What makes a nanobody better against methyltransferase-like 26: a step-by-step walk through one design run

Target, methyltransferase-like 26 from the gambiae species complex (possibly one domain of it): MNIMRRITNPAGERNKDPILDVLRRVLSKTEPNLRLLEISSGVGLHAAYFAKEFPNITFQPSEYDTTLFGSIDAYRQDVKNVEPPIFIDISKPCTDWQNEANINHTMPTGSIICSI
Binder, the starting nanobody: EVQLVESGGGLVQAGDSLRLSCTASGRIPRNYYMAWFRQAPGKEREFVSVINGYGTFTDYADSVRGRFSISADSAKNTVYLQMNSLKPEDTAVYYCAVYRGGYGYGFGEEEGYVHWGQGTQVTVSS

Here is the predicted structure of the unmutated complex.
């Protein structure tokens, strides 16, 4: 059974700011209603952290390992622009990832897909 | 608009079982959670159980763990609460709800829920 508590990820803590610097160069902070699918969100630390910087973007975390969903949910409690996680099997074609996000009505056509 | 309709409540004796159902009339994102709350007379509404739309996560209040079981039938847009070994203290109005969460709202906090049903009465006599 998953539980809703944060799982620590020291590597994710070390690389969150370098990744955020890249996101600042490539993502708009002003275009409204953007959506971003995060592939393999792990414990959920990054989506929650990046969402604070981009209130115009709704982040959709995803994971194959559903035992991590509780941690993703715990981290996203800090913000309102991170959706609950979805299951994505990354061994499937990328179109399947987009279809899964669209089926859940969280990632409309033309949305950004990012493996962070 | 999503509407949630609970059913299956009634009057039973201690030790009996009941199964509650909650049917949604609209689309609920699969990554949102379905939950049961209950409110006994004179008490605040309290968390009972939760299940995610993938059926891979469930949780229960300590007072019902081992006696109640939550399940879902996504083809019917329906969530069930199987209540076994019922006790008089289980007497309450049972509510179905949809959880999105965020902003510090865990499963036990009503502010994390975006839709609520009207409730169904369960009465357990001794």
């Amino acid at each position: 059974m998953n539980i809703m508590r944060r799982i620590t990820n020291p590597a994710g803590e070390r690389n969150k700011d370098p990744i955020l610097d890249v996101l600042r160069r490539v993502l708009s902070k002003t275009e409204p209603n953007l959506r971003l699918l995060e592939i393999s969100s792990g414990v959920g630390l990054h989506a929650a952290y990046f969402a604070k910087e981009f209130p115009n973007i709704t982040f959709q975390p995803s994971e194959y390992d559903t035992t991590l969903f509780g941690s993703i949910d715990a981290y996203r409690q800090d913000v309102k622009n991170v959706e609950p996680p979805i299951f994505i099997d990354i061994s499937k074609p990328c179109t399947d990832w987009q279809n899964e996000a669209n089926i859940n009505h969280t990632m409309p056509t033309g949305s950004i897909i990012c493996s962070i | 608009e999503v509407q949630l309709v609970e059913s299956g409540g009634g009057l039973v004796q201690a030790g009996d079982s009941l199964r509650l159902s909650c049917t949604a009339s609209g689309r609920i994102p699969r990554n949102y959670y379905m939950a049961w709350f209950r409110q006994a007379p004179g008490k605040e509404r309290e968390f009972v159980s939760v299940i995610n739309g993938y059926g891979t996560f469930t949780d229960y209040a300590d007072s019902v763990r081992g006696r109640f079981s939550i399940s879902a039938d996504s083809a019917k847009n329906t969530v069930y609460l199987q209540m076994n070994s019922l006790k008089p203290e289980d007497t309450a109005v049972y509510y179905c709800a949809v959880y999105r969460g965020g902003y510090g709202y865990g499963f036990g906090e009503e502010e994390g829920y975006v839709h609520w049903g009207q409730g169904t009465q369960v009465t357990v006599s001794s």

Residues are numbered straight along each chain as shown, so the nanobody positions don't follow an antibody numbering scheme. Everything below, structures and outcomes alike, comes from computation; nothing here was measured at the bench.

The site is a mixed surface. The target's N-terminal loop (M1 to M4) offers greasy side chains, and a helical stretch contributes T66, F69, D73, R76 and Q77. The loop from V79 to F87 brings the acidic E83 alongside P84, I86 and F87, and a last patch runs from E100 to H105. In the starting model, the nanobody's CDR1 reaches E83, P84 and the stretch from I103 to H105, CDR2 lies against F69, I86 and F87, and CDR3 runs past Q77 with several backbone hydrogen bonds while its R100 forms a salt bridge with E83. Each step below tests one substitution on the working design, meaning the best version so far.

Step 1 was Y103G, in CDR3. The tyrosine's backbone was paired with the backbone of the target's Q77, and its ring lay against D78, V79 and K80. The model suggests that Y103G leaves affinity for the target higher than before, so it was kept. G103 held the backbone pairing with Q77 and added another with V79. Losing the bulky ring probably let the two backbones meet more fully.

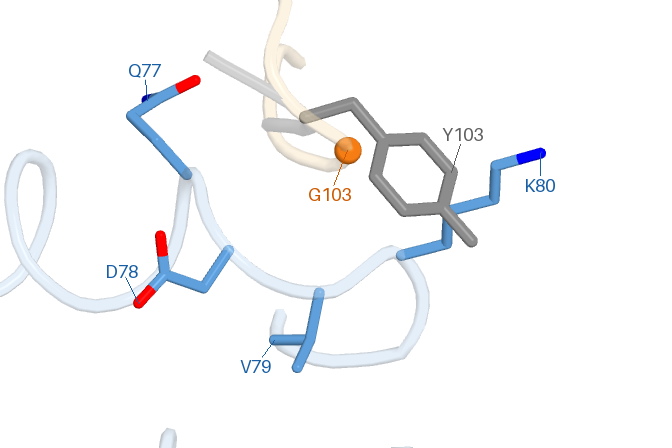
Close-up of Y103G, with the old side chain in gray, the new one in orange and the target's Q77, D78, V79 and K80 in blue. The close-ups each come from a single predicted structure, whose polar contacts are dashed; only those that persist from model to model count as bonds in the text.

Step 2 moved one residue along, to G104I. This glycine, also in CDR3, was hydrogen-bonded backbone to backbone with the target's Q77. The G104I variant was a clear drop, predicted to bind the target far worse, and it was set aside. The pairing with Q77 was still there in the new model, so the contacts don't account for the size of the loss. A bulky, branched side chain may simply be hard to fit at this spot.

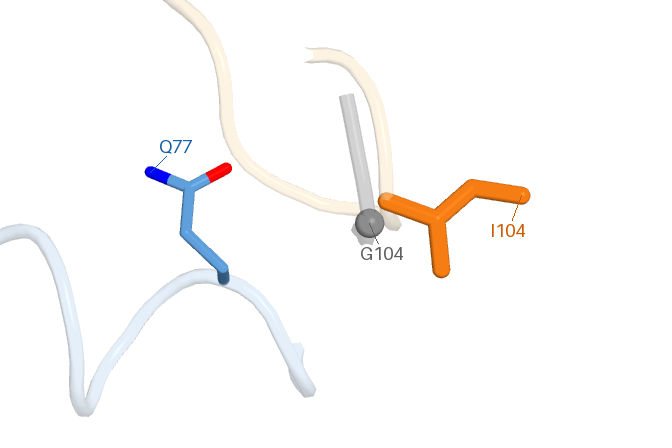
Close-up of G104I, with the target's Q77 drawn.

Step 3 was M34R, at the end of CDR1. M34 had no steady contact with the target. In terms of predicted binding, M34R is an improvement over the running best, and the working design now carried it together with Y103G. The new arginine didn't touch the target either, so the contacts offer no explanation. Any benefit would have to be indirect, and the model doesn't show how.

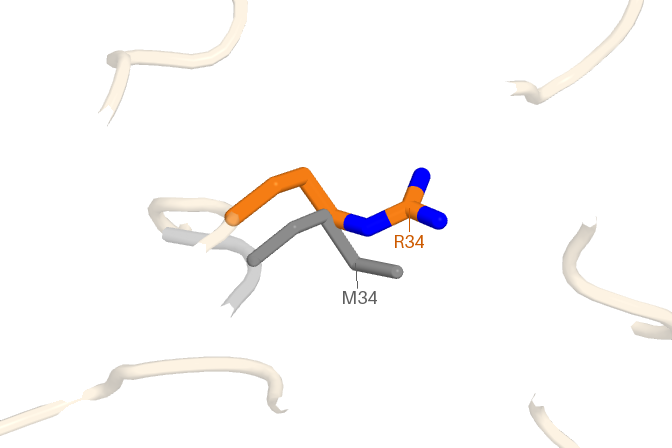
Close-up of M34R, where no target residue is close enough to be drawn.

Step 4 was Y105W, in CDR3. Y105 reached the target's Q77 through its backbone, not its ring. The Y105W variant shows essentially unchanged binding in the prediction, and the tyrosine stayed. W105 made the same backbone hydrogen bond to Q77. That fits a position where the contact doesn't depend on the side chain, so one large aromatic can stand in for another.

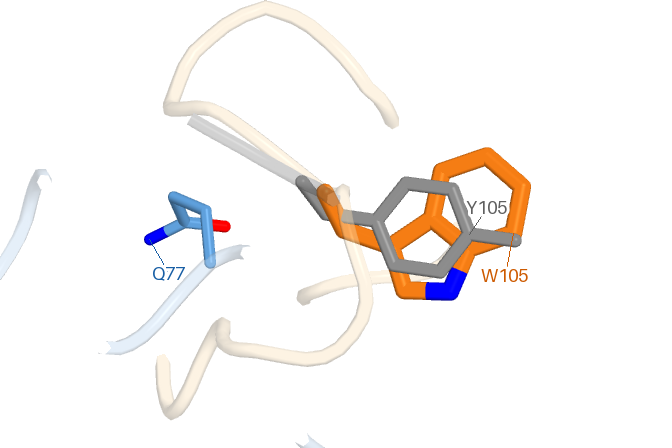
Close-up of Y105W, with the target's Q77 drawn.

Step 5 returned to G104, this time with G104P. The glycine was still paired backbone to backbone with the target's Q77. The complex between the target and the G104P variant is predicted to bind far less tightly than the running best, so the glycine remained. P104 kept only a marginal contact with Q77, and its neighbors suffered too: Y99, G102 and Y105 all lost their hydrogen bonds to that same residue. Proline stiffens the backbone and has no backbone N–H, which probably makes it a poor fit in a stretch that relies on backbone hydrogen bonds.

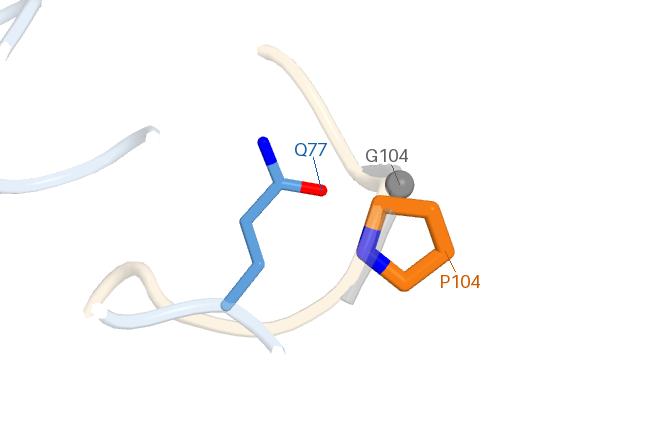
Close-up of G104P, with the old binder laid onto the new pose and the target's Q77 drawn.

Step 6 was R100L, in CDR3. R100 was busy: its side chain formed a salt bridge with the target's E83, hydrogen-bonded to the backbone of K80 and lay against P84, while its own backbone hydrogen-bonded to R76. It also sat near R76, which carries the same charge. The model suggests that R100L leaves affinity for the target lower than before, and the arginine was retained. L100 kept the backbone bond to R76 and the contact with P84, and the binder's Y32 now rested against E83. The likely cost was the charge pairing with E83, which leucine can't replace; relieving the like charges near R76 didn't make up for it.

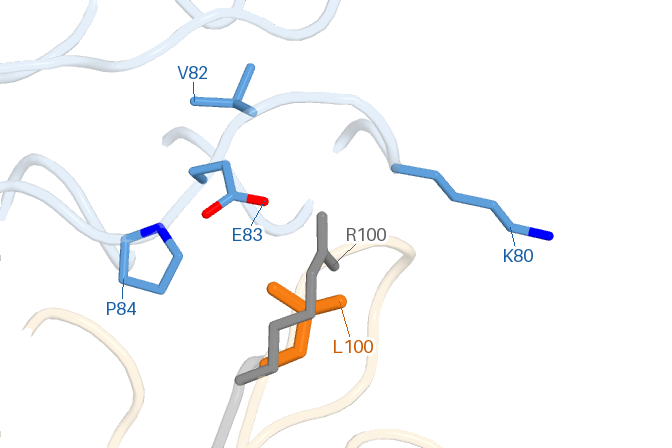
Close-up of R100L, with the target's K80, V82, E83 and P84 drawn.

Step 7 was Y99F, in CDR3, a change that removes only a hydroxyl group. Y99 lay against the target's M4 and hydrogen-bonded to Q77. The Y99F variant was a drop, with worse predicted binding to the target, and it was not carried forward. F99 had no steady contact with the target, and the backbone hydrogen bonds from G102 and Y105 to Q77 went missing as well. The hydroxyl probably matters here as the group that ties this residue to Q77.

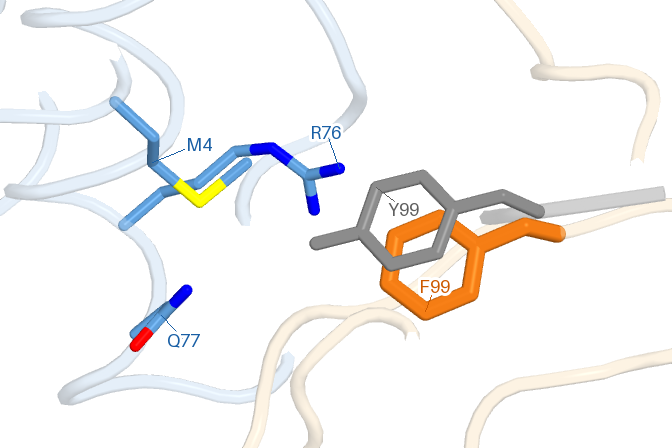
Close-up of Y99F, with the target's M4, R76 and Q77 drawn.

Step 8 revisited the glycine from step 1 with G103L. G103 was paired through its backbone with both Q77 and V79 of the target. In terms of predicted binding, G103L is a step backward from the running best, so the glycine held its place. L103 kept the pairing with Q77 and packed against V79 and K80, but the backbone bond to V79 was gone. Elsewhere, R100 gained a hydrogen bond to the backbone of V82 and G104 gained one to Q77, while Y33 lost its packing on D73, T56 its packing on T66 and Y99 its hydrogen bond to Q77. As with the original tyrosine, side-chain bulk here seems to be worth less than a close backbone match.

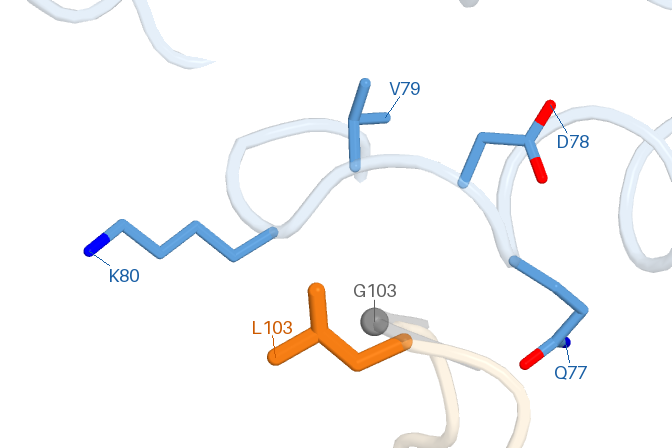
Close-up of G103L, with the target's Q77, D78, V79 and K80 drawn.

Step 9 was F57L, in CDR2. In the working design F57 made only marginal contact with the target's I3. The F57L variant shows better predicted binding, and it joined Y103G and M34R in the working design. L57 settled against F69, and G104 picked up an extra backbone hydrogen bond to Q77. Leucine is smaller than phenylalanine but still greasy, which may suit the space beside F69 better.

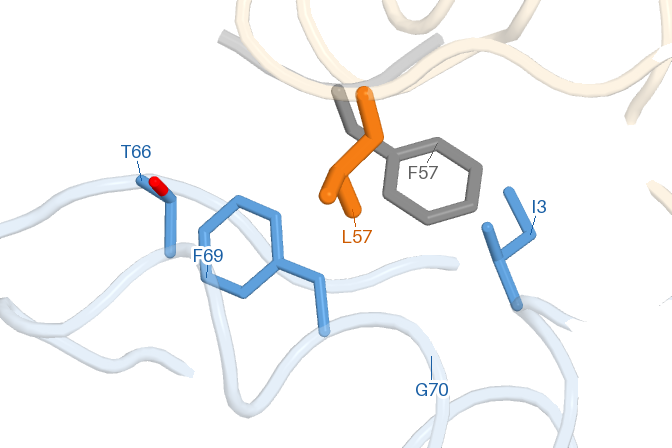
Close-up of F57L, with the target's I3, T66, F69 and G70 drawn.

Step 10 was R27Y, at the start of CDR1. R27 lay against the target's I103. The complex between the target and the R27Y variant is predicted to bind about as tightly as the running best, so the arginine was left in place. Y27 actually made more contacts, with side-chain hydrogen bonds to the backbone of I103 and N104 and packing on N104 and H105. Why these brought no gain isn't clear from the model.

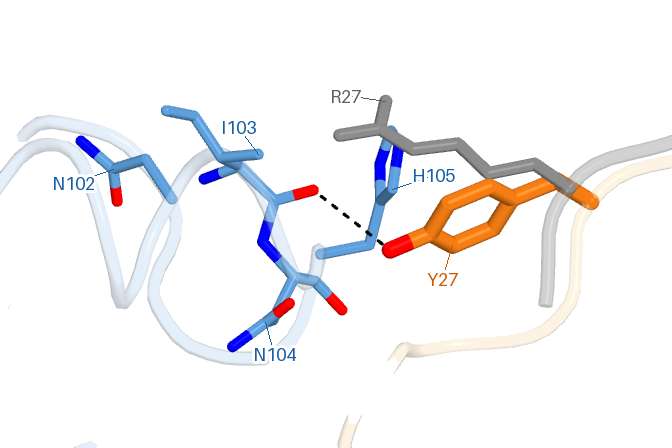
Close-up of R27Y, with the target's N102, I103, N104 and H105 drawn.

Step 11 tested R100 again, with R100N. The arginine still had its salt bridge with the target's E83, its side-chain bond to the backbone of K80, its packing on P84 and its backbone bond to R76. The model suggests that R100N leaves affinity for the target far lower than before, and the arginine stayed. N100 barely reached R76 and P84. Y32 lost its hydrogen bond to E83 and its packing on P84, and G103 lost its backbone pairing with Q77. Asparagine is shorter and uncharged, so it probably can't do arginine's job next to an acidic residue.

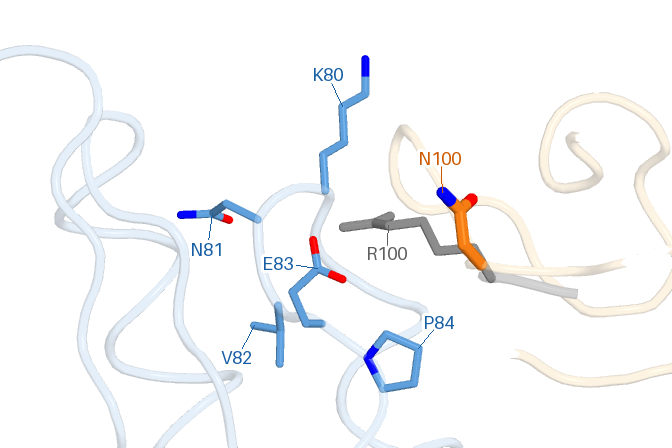
Close-up of R100N, with the target's K80, N81, V82, E83 and P84 drawn.

Step 12 was R27P, back at the start of CDR1, where R27 packed on the target's I103. The R27P variant was neither gain nor loss in the prediction, and the working design didn't change. P27 had no steady contact with the target at all. Since tyrosine with more contacts and proline with none came out about level with arginine, this position probably contributes little.

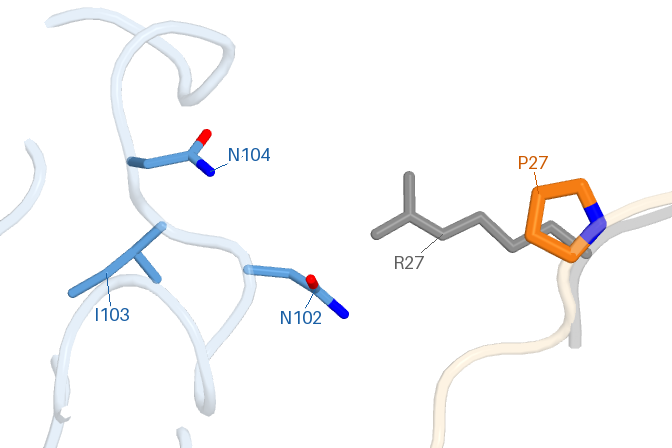
Close-up of R27P, with the target's N102, I103 and N104 drawn.

Step 13 was Y99Q. In the working design Y99's main tie to the target was its hydrogen bond to Q77. In terms of predicted binding, Y99Q is a large step backward from the running best, so it was dropped. Q99 found no steady contact. L57 gained packing on I3 and G101 a backbone bond to R76, but R30 lost its salt bridge with E100, and Y32 lost both its hydrogen bond to E83 and its packing on P84. Glutamine is polar but has no aromatic ring, so a polar group alone seems not to be enough here.

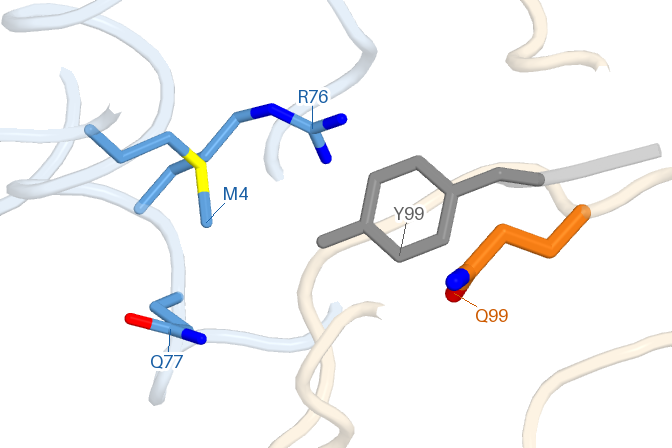
Close-up of Y99Q, with the target's M4, R76 and Q77 drawn.

Step 14 was N31I, in CDR1. The N31 side chain hydrogen-bonded to the backbone of the target's P84 and packed on P84 and I86. The N31I variant shows far poorer predicted binding, and the asparagine was kept. The model couldn't settle on a reliable way to dock this variant, so there are no new contacts to interpret. Isoleucine's side chain can't form hydrogen bonds, which may be part of the reason.

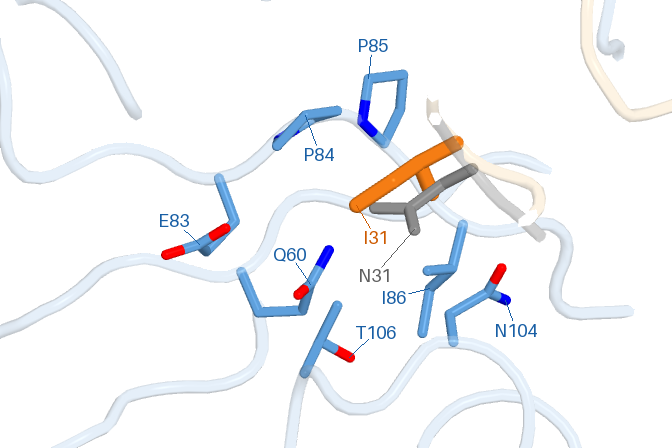
Close-up of N31I, with the target's Q60, E83, P84, P85, I86, N104 and T106 drawn.

Step 15 was F107S, in CDR3. F107 packed against M1, I3 and M4 in the target's N-terminal loop. The complex between the target and the F107S variant is predicted to bind far less tightly than the running best, and the phenylalanine stayed. S107 had no steady contact. Y105 moved onto M4 and E111 formed a salt bridge with K80, but R30 lost its salt bridge with E100, Y32 its hydrogen bond to E83 and D59 its side-chain bond to the backbone of I3. A small polar serine probably can't replace a large greasy ring against those side chains.

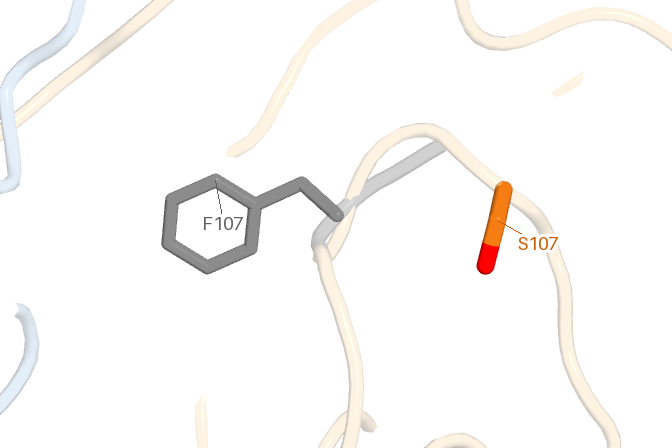
Close-up of F107S, with the old binder laid onto the new pose and no target residue close enough to be drawn.

Step 16 was G101Q, in CDR3. G101 only grazed the target's R76. The model suggests that G101Q leaves affinity for the target far lower than before, so the glycine was retained. Again no trustworthy placement on the target emerged, and the little that G101 touched doesn't explain so large a loss. The added bulk may not suit the loop.

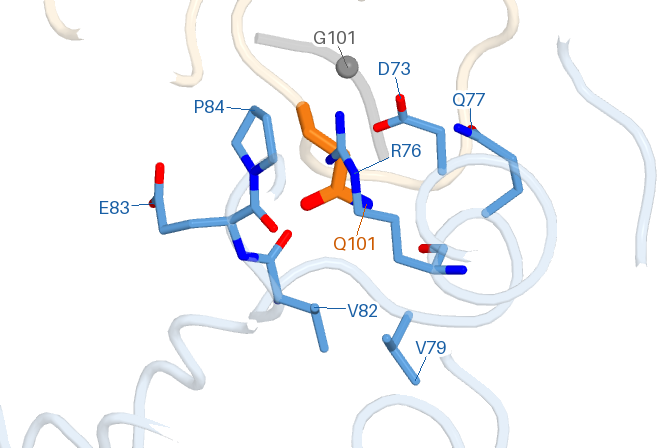
Close-up of G101Q, with the variant laid onto the earlier design's pose and the target's D73, R76, Q77, V79, V82, E83 and P84 drawn.

That was the last step. The best design overall is the one that came out of step 9, with Y103G, M34R and F57L together, and it is predicted to bind far better than the starting nanobody.

Final design: EVQLVESGGGLVQAGDSLRLSCTASGRIPRNYYRAWFRQAPGKEREFVSVINGYGTLTDYADSVRGRFSISADSAKNTVYLQMNSLKPEDTAVYYCAVYRGGGGYGFGEEEGYVHWGQGTQVTVSS

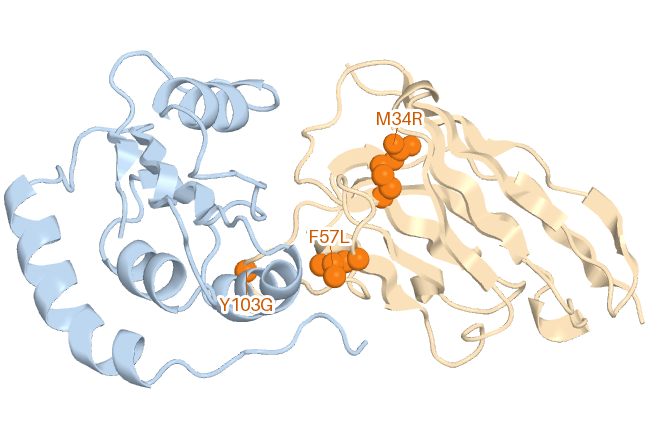
The whole final complex, with the target in pale blue, the binder in pale orange and the side chains that differ from the start shown as orange spheres.

So what does this target seem to want? The predictions favor a CDR3 that stays slim where it runs along Q77 and V79. Glycine did best at 103, ahead of both tyrosine and leucine, and at 104, where isoleucine and proline were each far worse. Glycine at 101 also looks worth keeping, though only glutamine was tried there.

Around that slim stretch, a few side chains carry specific jobs. Position 100 favors arginine, facing E83: uncharged leucine was worse and asparagine far worse. Position 99 favors tyrosine, since neither the ring without its hydroxyl nor a polar chain without the ring held up. Position 107 favors a large greasy side chain against M1, I3 and M4, although serine was the only alternative tested. In CDR1, N31 appears to need its polar side chain near P84, again judging from a single replacement. In CDR2, leucine at 57 was preferred over phenylalanine, next to F69.

Other positions look forgiving. R27 could become tyrosine or proline, and Y105 could become tryptophan, with little predicted change. M34R helped for reasons the contacts don't show, so it's better treated as an observation than a rule. Y32, Y33, Y54 and D59 also make contacts in the final model but were never varied, so their importance is untested.

What to avoid, on these predictions, is bulk or proline in the glycine stretch, loss of the positive charge facing E83, and swapping polar for greasy, or greasy for polar, at N31 and F107.